# Design review of a minibinder against the phosphoesterase SSP1770

The starting design was a 63-residue helical minibinder, set against the putative phosphoesterase SSP1770 of Staphylococcus saprophyticus subsp. saprophyticus. All structures and binding effects here came from computation, not experiment.

Target sequence: MILGLALIPSKAFQDEVNAYRKRYDAHYATIMPHITIKGQFKINDGDLESVKETIKSKIEGIPTIDIHATKASNFAPITNVIYFKVEKTETLERLFNQFNNGDFYGVADHTFVPHFTIAQGLTSQEFEDIYGQLKLAGIDYKETIEQLSLVYYDEKEEKWKVLENYNLA

Starting binder sequence: QNLDISNMTFEQFRAAFLDFDFSVLVVRYLRRKLGKKSKVTISELMDDKLLKEAYEIIKKINQ

Predicted starting complex, target first:
């Protein structure tokens, strides 16, 4: 099975982000709005309970995560992805490092840039139009996230789903 | 649906492929370009050799 770890914001913020995502990405709806903590990794299905126990152990003593998103940004010219940038706090980086230091399905081979993806799969024209609008709209969003979410890929539905949530301290 | 990776190295593409949305975008793009009988899946492309082949195919299509 294919798994991942994410921080999932409140329904109120999901609805706000999805108002943008639905408008700008017609083929979008494969996963809810989220901050990726651990990108996808593959396990043997029989190992699932052991993986869950490892996750619980690794988050022991990690407090709830305060997130603050204040601007639209992008990854151009590498890719035409637009996102809401999240402030990289010490606690958020600590949570990321727990799963990306090499003892849990590999290291991250990229710098941690916490974010909510808003639009992807854009032409250059779509990118310029959408990014210009989002910069003018502005955001100022704060939330305390209390759970780390284990997500799995449902091959039949071609969607990511929440398998289990784990409380942060 | 557009997938332009012309400005990505393979290392950047591999890192992006571990993203939950991007992996689905890649598989859907490849099925559309190569035909659904190819049976490309995310699980299959979690193999570095096959992911590199996919990268090269997409780069060539983007030319």
């Amino acid at each position: 099975m294919i798994l991942g770890l994410a921080l999932i914001p409140s329904k109120a913020f999901q609805d706000e982000v999805n108002a943008y995502r639905k408008r700008y990405d017609a083929h979008y709806a494969t996963i809810m709005p989220h901050i990726t903590i651990k990108g996808q990794f593959k396990i043997n299905d029989g190992d699932l309970e052991s993986v869950k126990e490892t996750i619980k152990s690794k988050i022991e003593g990690i407090p709830t995560i305060d997130i603050h998103a204040t601007k639209a940004s992008n990854f151009a010219p590498i890719t035409n992805v637009i996102y809401f940038k999240v402030e990289k706090t010490e606690t958020l980086e600590r949570l990321f490092n727990q799963f990306n230091n090499g003892d849990f399905y590999g290291v991250a081979d990229h710098t941690f840039v916490p974010h909510f993806t808003i639009a992807q799969g854009l032409t250059s024209q779509e990118f310029e139009d959408i990014y210009g609008q989002l910069k003018l709209a502005g955001i100022d969003y704060k939330e305390t996230i209390e759970q780390l979410s284990l997500v799995y890929y449902d091959e039949k539905e071609e969607k990511w789903k929440v398998l289990e949530n784990y409380n942060l301290a | 649906q557009n997938l332009d990776i012309s400005n990505m190295t393979f290392e950047q593409f591999r890192a992006a492929f571990l993203d939950f949305d991007f992996s689905v975008l890649v598989v859907r793009y490849l099925r559309r370009k190569l035909g659904k009988k190819s049976k490309v899946t995310i699980s299959e492309l979690m193999d570095d050799k096959l992911l590199k082949e996919a990268y090269e195919i997409i780069k060539k299509i983007n030319q």

Binder F20, in the loop between helices 1 and 2, sat in a pocket lined by target G4, I31, H34, T36, G39, Q40, V151 and W160. The binder's L18 backbone and S23 hydrogen-bonded to target Q40. From helix 3, I42 rested on target I2 and Y153, S43 hydrogen-bonded to target K42, and M46 covered target Q40 and F41.

The binder's N-terminal loop ran along target P77 to T79 and G121. Salt bridges joined binder R14 to target D109, binder D21 to target R21, and binder R28 and R31 to target E158.

## N2L, F17G, R31A and I42V

With N2L, F17G, R31A and I42V, the binder's predicted hold on the target loosened greatly. No reliable pose emerged, so any explanation was an inference. Alanine could not keep binder R31's salt bridge to target E158, and glycine may have destabilized helix 1. The starting design remained the baseline, the best design so far.

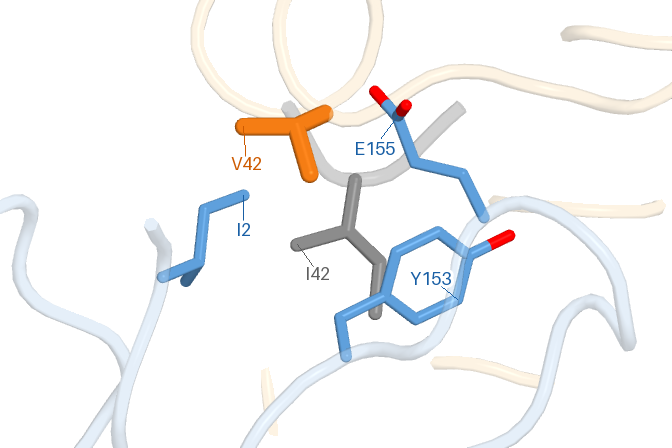
I42V near target I2, Y153 and E155, with the old binder laid onto the new pose, the old side chain gray, the new one orange and target residues blue. Each close-up shows one of several predicted models, with close polar atoms joined by dashes; the text counts only contacts that most of the models share.

## N2H, N7K and F22Y

The N2H, N7K and F22Y variant was expected to bind far more weakly than the baseline and was dropped. Binder N7 had hydrogen-bonded to the backbone of target P77, a short-range fit that lysine might not reproduce, while binder F22 had only grazed target Q120. The new pose was too uncertain to single out a swap.

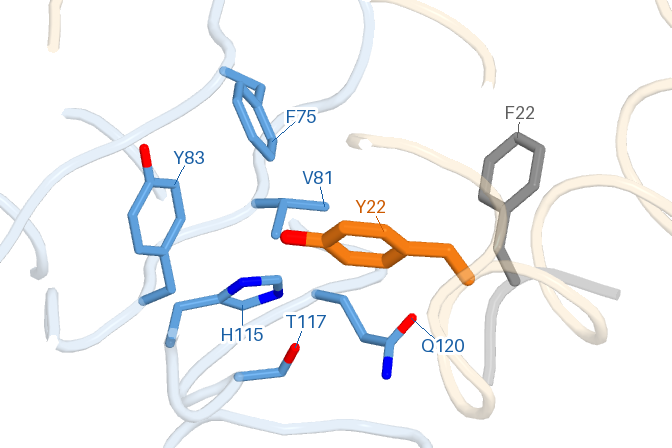
F22Y among target F75, Y83, T117 and Q120.

## V40I, L50I and N62Q

In silico, the affinity of the V40I, L50I and N62Q variant improved slightly, and it became the baseline. None of these positions touched the target consistently, before or after. Elsewhere, binder L25 and R28 settled against target H27, while hydrogen bonds to target T30 and the H27 backbone disappeared. The contacts offered no clear explanation for the small gain.

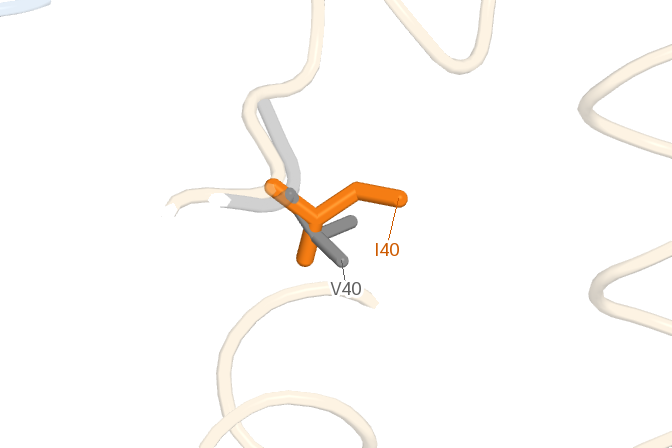
V40I, with no target residue close enough to be drawn.

## L25H, T41Y, I42R and S43E

After L25H, T41Y, I42R and S43E, predicted affinity was far lower, and the baseline stood. Binder L25 had lain against target H27 and G121, and binder I42 against target I2 and Y153. Making both hydrophobic side chains polar may have undermined that packing, but the variant could not be placed with confidence.

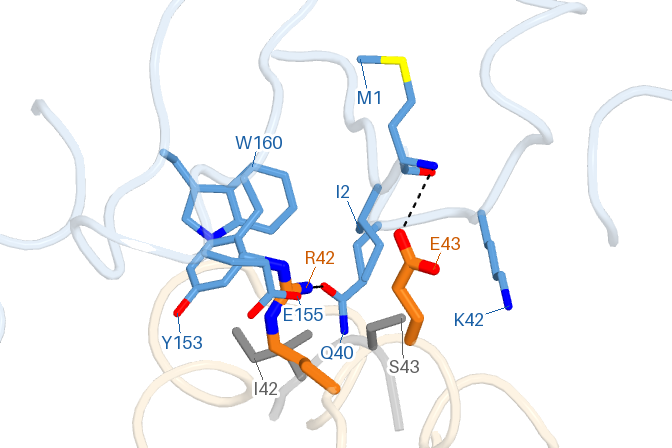
I42R and S43E near target I2, K42, Y153 and E155.

## S23H, T41H and I42R

The computed effect of S23H, T41H and I42R on binding was strongly detrimental, and none was kept. Binder H23 preserved the hydrogen bond to target Q40. Binder R42 stayed on target I2 and Y153, adding a hydrogen bond to target Q40 and a salt bridge to target E155.

However, binder L18 and F20 both lost their packing against Q40. The larger side chains may have disturbed the fit around that target residue, at a cost the new polar contacts did not repay.

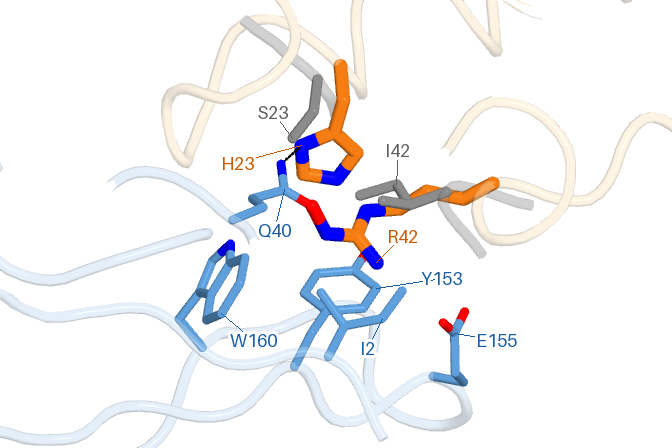
I42R and S23H near target I2, Q40, Y153 and E155.

## I5V, L18Q, S23G and Y29E

With I5V, L18Q, S23G and Y29E, the modelled grip loosened, so the baseline stayed. Binder Q18 retained the backbone hydrogen bond to target Q40 but lost leucine's packing there. Binder G23 gave up serine's hydrogen bond to the same residue and may also have made helix 2 less stable. Binder positions 5 and 29 had no lasting target contact.

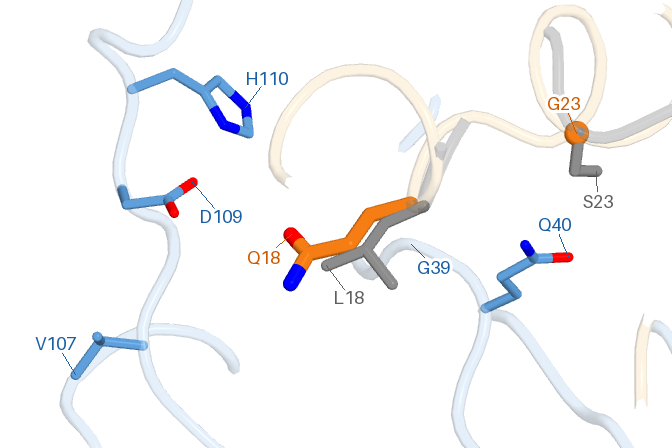
L18Q and S23G near target G39, Q40 and H110.

## D19Q, D21Y and S43D

The D19Q, D21Y and S43D variant was predicted to bind on par with the baseline and was not adopted. Binder Q19 gained a hydrogen bond to target T36, and binder Y21 traded one with target T117 for contact with target H27 and Q120. Binder D43 formed a salt bridge with target K42 but sat near the like charge of target E155. That repulsion, and hydrogen bonds lost from the binder's N-terminal loop, may have offset the gains.

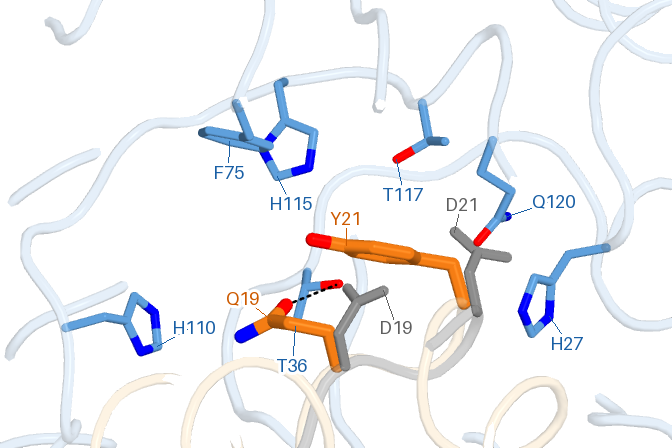
D21Y and D19Q near target H27, T36, T117 and Q120.

## N2V, F22S and T41H

In silico, the N2V, F22S and T41H variant roughly matched the baseline's affinity and was set aside. Binder V2 leaned on target G121 without the former backbone hydrogen bond. Binder positions 22 and 41 still only brushed target Q120 and E155, respectively. Neither that hydrogen bond nor the F22 ring appeared essential.

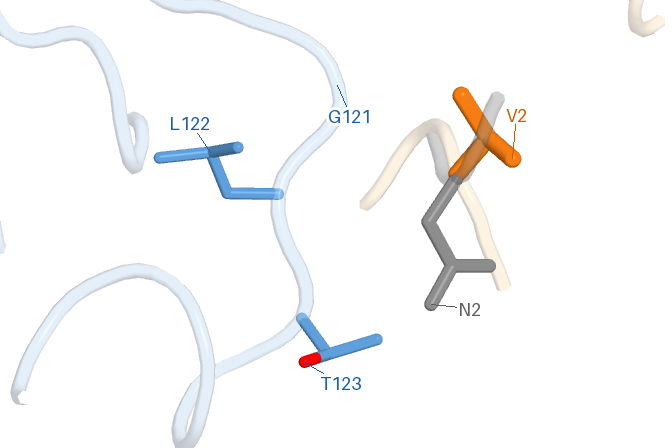
N2V beside target G121, L122 and T123.

## D21Q, R28N and S43E

After D21Q, R28N and S43E, computed affinity was about the same, leaving the baseline in place. Binder Q21 met target F75 instead of T117, and the shorter N28 lost arginine's contacts with target H27 and E158. Binder E43 hydrogen-bonded to the backbone of target M1 in place of target K42. The salt bridge from binder position 28 therefore seemed dispensable here.

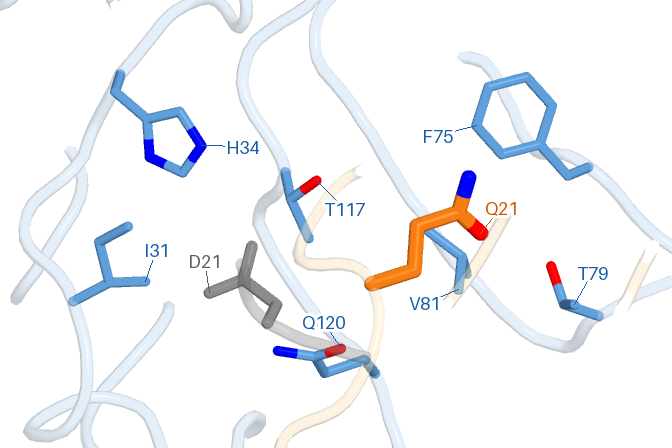
D21Q among target F75, T117 and Q120.

## F20P, D21F, S23Q and V24Y

The predicted effect of F20P, D21F, S23Q and V24Y was severely detrimental, and the variant was discarded. Proline removed both the ring that filled the target pocket and a backbone hydrogen-bond donor, while the other swaps added bulk at the start of helix 2. Either change could have disrupted docking, and there was no trustworthy pose to distinguish them.

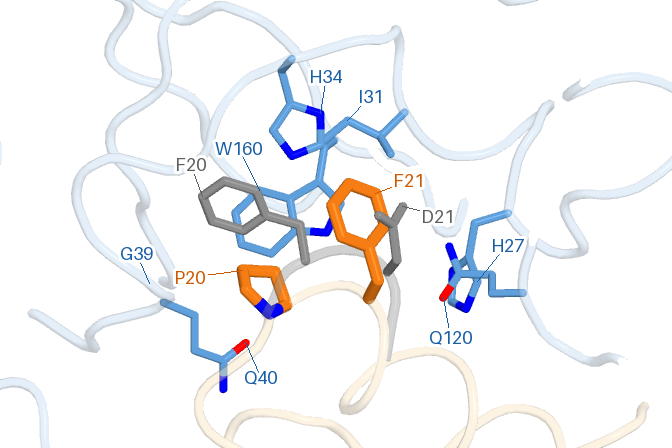
F20P and D21F near target H27, I31, H34 and W160.

## F17T, I42A and M46Y

With F17T, I42A and M46Y, the computed hold weakened sharply, and the baseline was retained. Binder A42 still touched target Y153 but no longer reached I2. Binder Y46 engaged target K42, leaving methionine's place on Q40 and F41. Binder position 17 remained marginal, but L18 and F20 lost packing against target Q40, again suggesting that the fit around Q40 mattered.

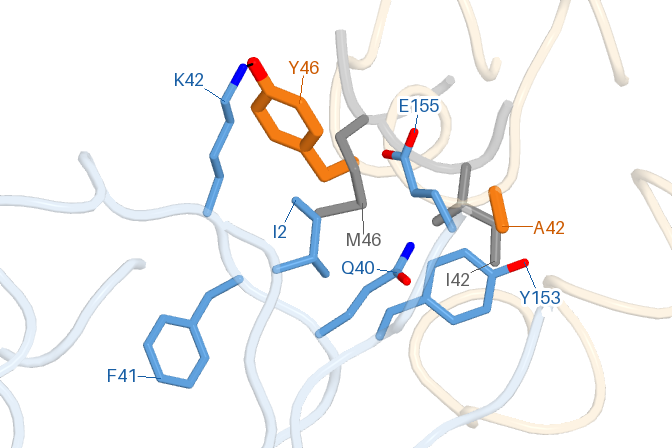
M46Y and I42A near target I2, Q40, F41, K42 and Y153.

## V24I, R28K and E53K

The V24I, R28K and E53K variant was expected to bind more strongly and became the new baseline. Binder I24 kept valine's contacts with target T30 and Y153 and also reached target H27. Binder K28 lost the hydrogen bond to H27 but preserved the packing there and the salt bridge to target E158. Binder K53 made no regular contact. Fuller packing by isoleucine was a plausible cause, though no variant isolated it.

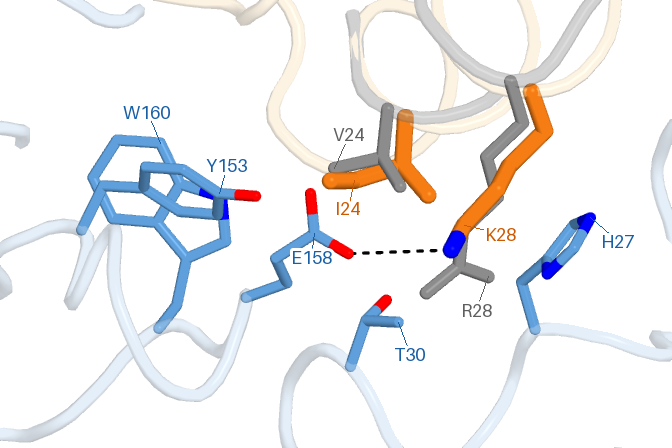
V24I and R28K near target H27, T30, Y153 and E158.

## N2S, Q12L, F20S and I42V

In silico, affinity declined steeply with N2S, Q12L, F20S and I42V, and the set was rejected. Of the pocket that phenylalanine had filled, binder S20 touched only target W160. Binder V42 kept its contacts with target I2 and Y153, and binder L12 merely skimmed target I78. The emptied pocket was the likeliest cause, although the binder's N-terminal loop also lost contacts with target P77 to T79 and its hydrogen bond to G121.

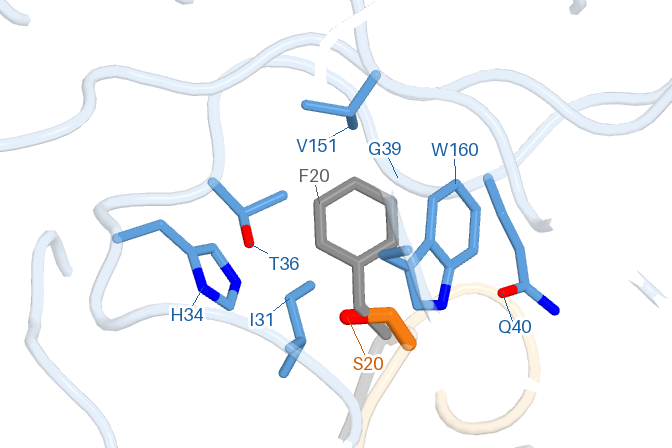
F20S among target I31, H34, V151 and W160.

## S6T, A15S, D21E and I42V

After S6T, A15S, D21E and I42V, predicted affinity was higher, and all four swaps entered the baseline. The new hydroxyl of binder S15 hydrogen-bonded to target H110. The longer binder E21 left target T117 to lie against H27 and Q120, hydrogen-bonding to the latter, though it remained near the negative target D25. Binder T6 had no steady partner.

Binder V42 held on to target I2 and Y153, and binder M46 spread onto target I2 and K42, while binder K28 lost its salt bridge. Credit could not be divided, but valine was evidently tolerated, which suggested that its companion swaps had driven the earlier declines.

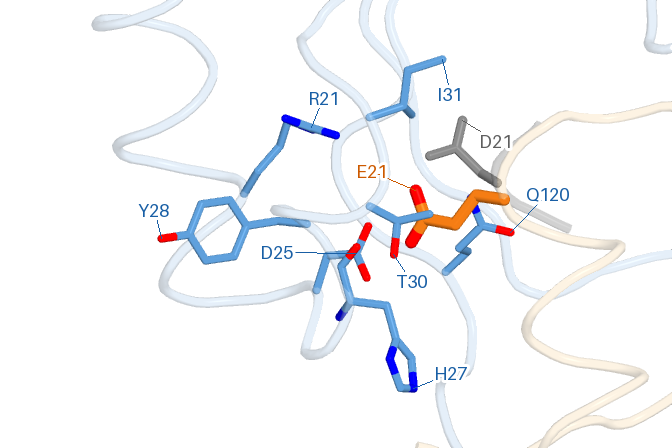
D21E near target R21, D25, H27 and Q120.

## N2H, E21D and L25M

The modelled effect of N2H, E21D and L25M on binding was detrimental, so they were not carried forward. Binder H2 kept the backbone bond to target G121, and binder M25 kept leucine's contacts with target H27 and Q120. Binder D21 lost its packing against H27 but gained a hydrogen bond to target T30. These modest shifts did not clearly explain the decline.

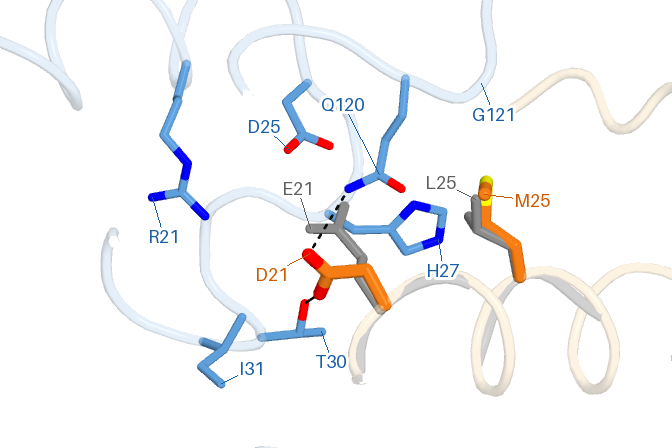
E21D and L25M near target D25, H27, T30 and Q120.

## E21Q, S23A, S43R and M46Q

With E21Q, S23A, S43R and M46Q, the predicted hold was essentially unchanged, as was the baseline. Binder Q21 replaced the repulsion from target D25 with a hydrogen bond. Binder A23 lost its hydrogen bond to target Q40, while binder Q46 made one there but left target F41. Binder R43 paired with target E155 at the price of sitting near the positive target K42. Gains and losses may have cancelled.

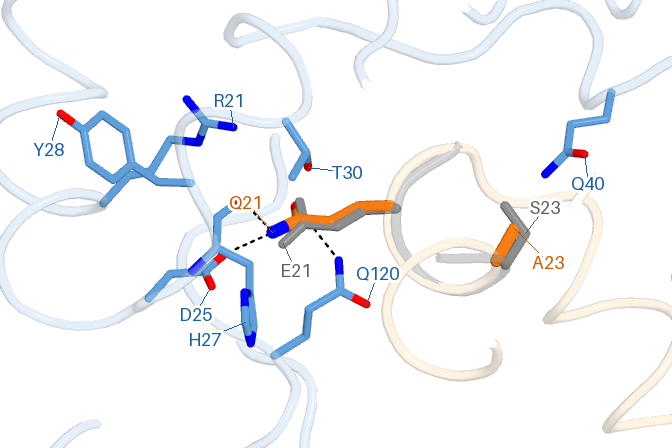
E21Q and S23A near target D25, H27, Q40 and Q120.

## Q1H, N7M, I24K and M46W

The Q1H, N7M, I24K and M46W variant was expected to bind more weakly than the baseline and was dropped. Binder H1 gained contact with target A26 and H27, and binder W46 kept methionine's partners while adding a hydrogen bond to target Q40. However, binder M7 lost the hydrogen bond to target P77, and binder K24 left target Y153 and bonded to the E158 backbone. Those losses may have outweighed the additions.

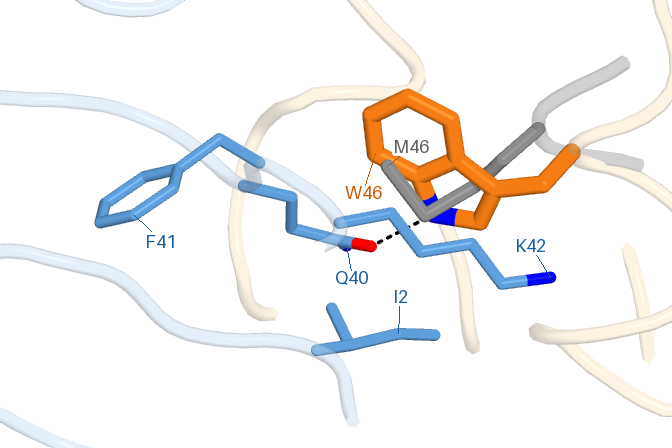
M46W against target I2, Q40, F41 and K42.

## E21S, K28R and D48E

In silico, the affinity of the E21S, K28R and D48E variant was on par with the baseline, which it did not replace. The small binder S21 gave up glutamate's close contacts with target H27 and Q120 but also escaped the repulsion from target D25. Binder R28 regained its hydrogen bond to H27 and its salt bridge to target E158, perhaps compensating. Binder position 48 stayed out of steady contact.

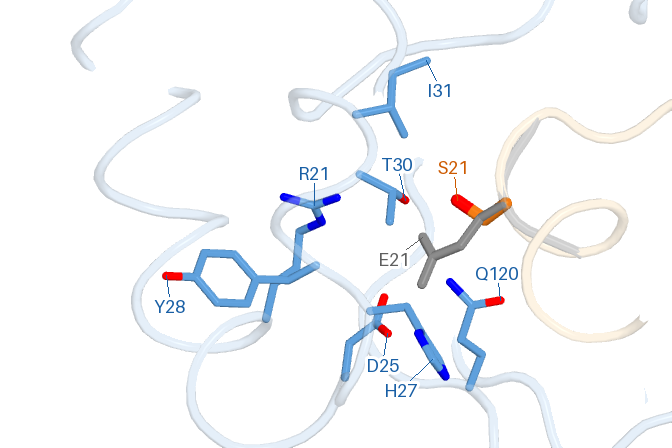
E21S near target D25, H27, T30, I31 and Q120.

## The final design

The best design was the baseline established by S6T, A15S, D21E and I42V. It also carried V40I, L50I and N62Q, along with V24I, R28K and E53K. It was predicted to bind far better than the start, with a confidently modelled interface.

Final binder sequence: QNLDITNMTFEQFRSAFLDFEFSILVVKYLRRKLGKKSKITVSELMDDKILKKAYEIIKKIQQ

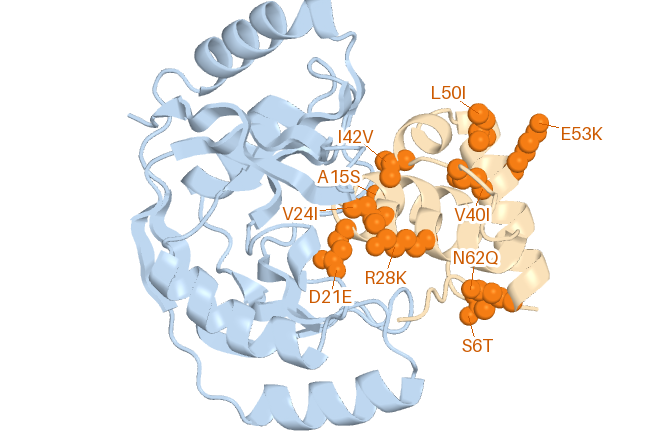
The final complex, with the target pale blue, the binder pale orange and side chains that differ from the start as orange spheres.

## What the predictions favored

The predictions favored phenylalanine at binder position 20, in the pocket formed by target I31, H34, V151 and W160. Both variants that replaced it fared far worse, although swaps always came in groups and single-position lessons remained inferences.

Around that anchor, they favored moderately sized hydrophobic side chains on the binder: leucine at 18 against target Q40, isoleucine at 24 against target T30 and Y153, valine or isoleucine at 42 against target I2 and Y153, and methionine at 46 over target Q40 and F41. Losing the packing between binder position 18 and target Q40 repeatedly accompanied weaker predicted binding.

The best design's polar contacts included binder N7 to target P77, S15 to target H110, E21 to target Q120 and S23 to target Q40. Binder positions 21, 28 and 43 accepted varied side chains, and extra salt bridges did not reliably help. At binder position 43, a charge of either sign could meet a like charge, from target K42 or E155.

The swaps to avoid, judged by the variants that carried them, were proline or serine at binder position 20, arginine or alanine at 42, lysine or tyrosine at 24, lysine or methionine at 7, and glycine within the interface helices.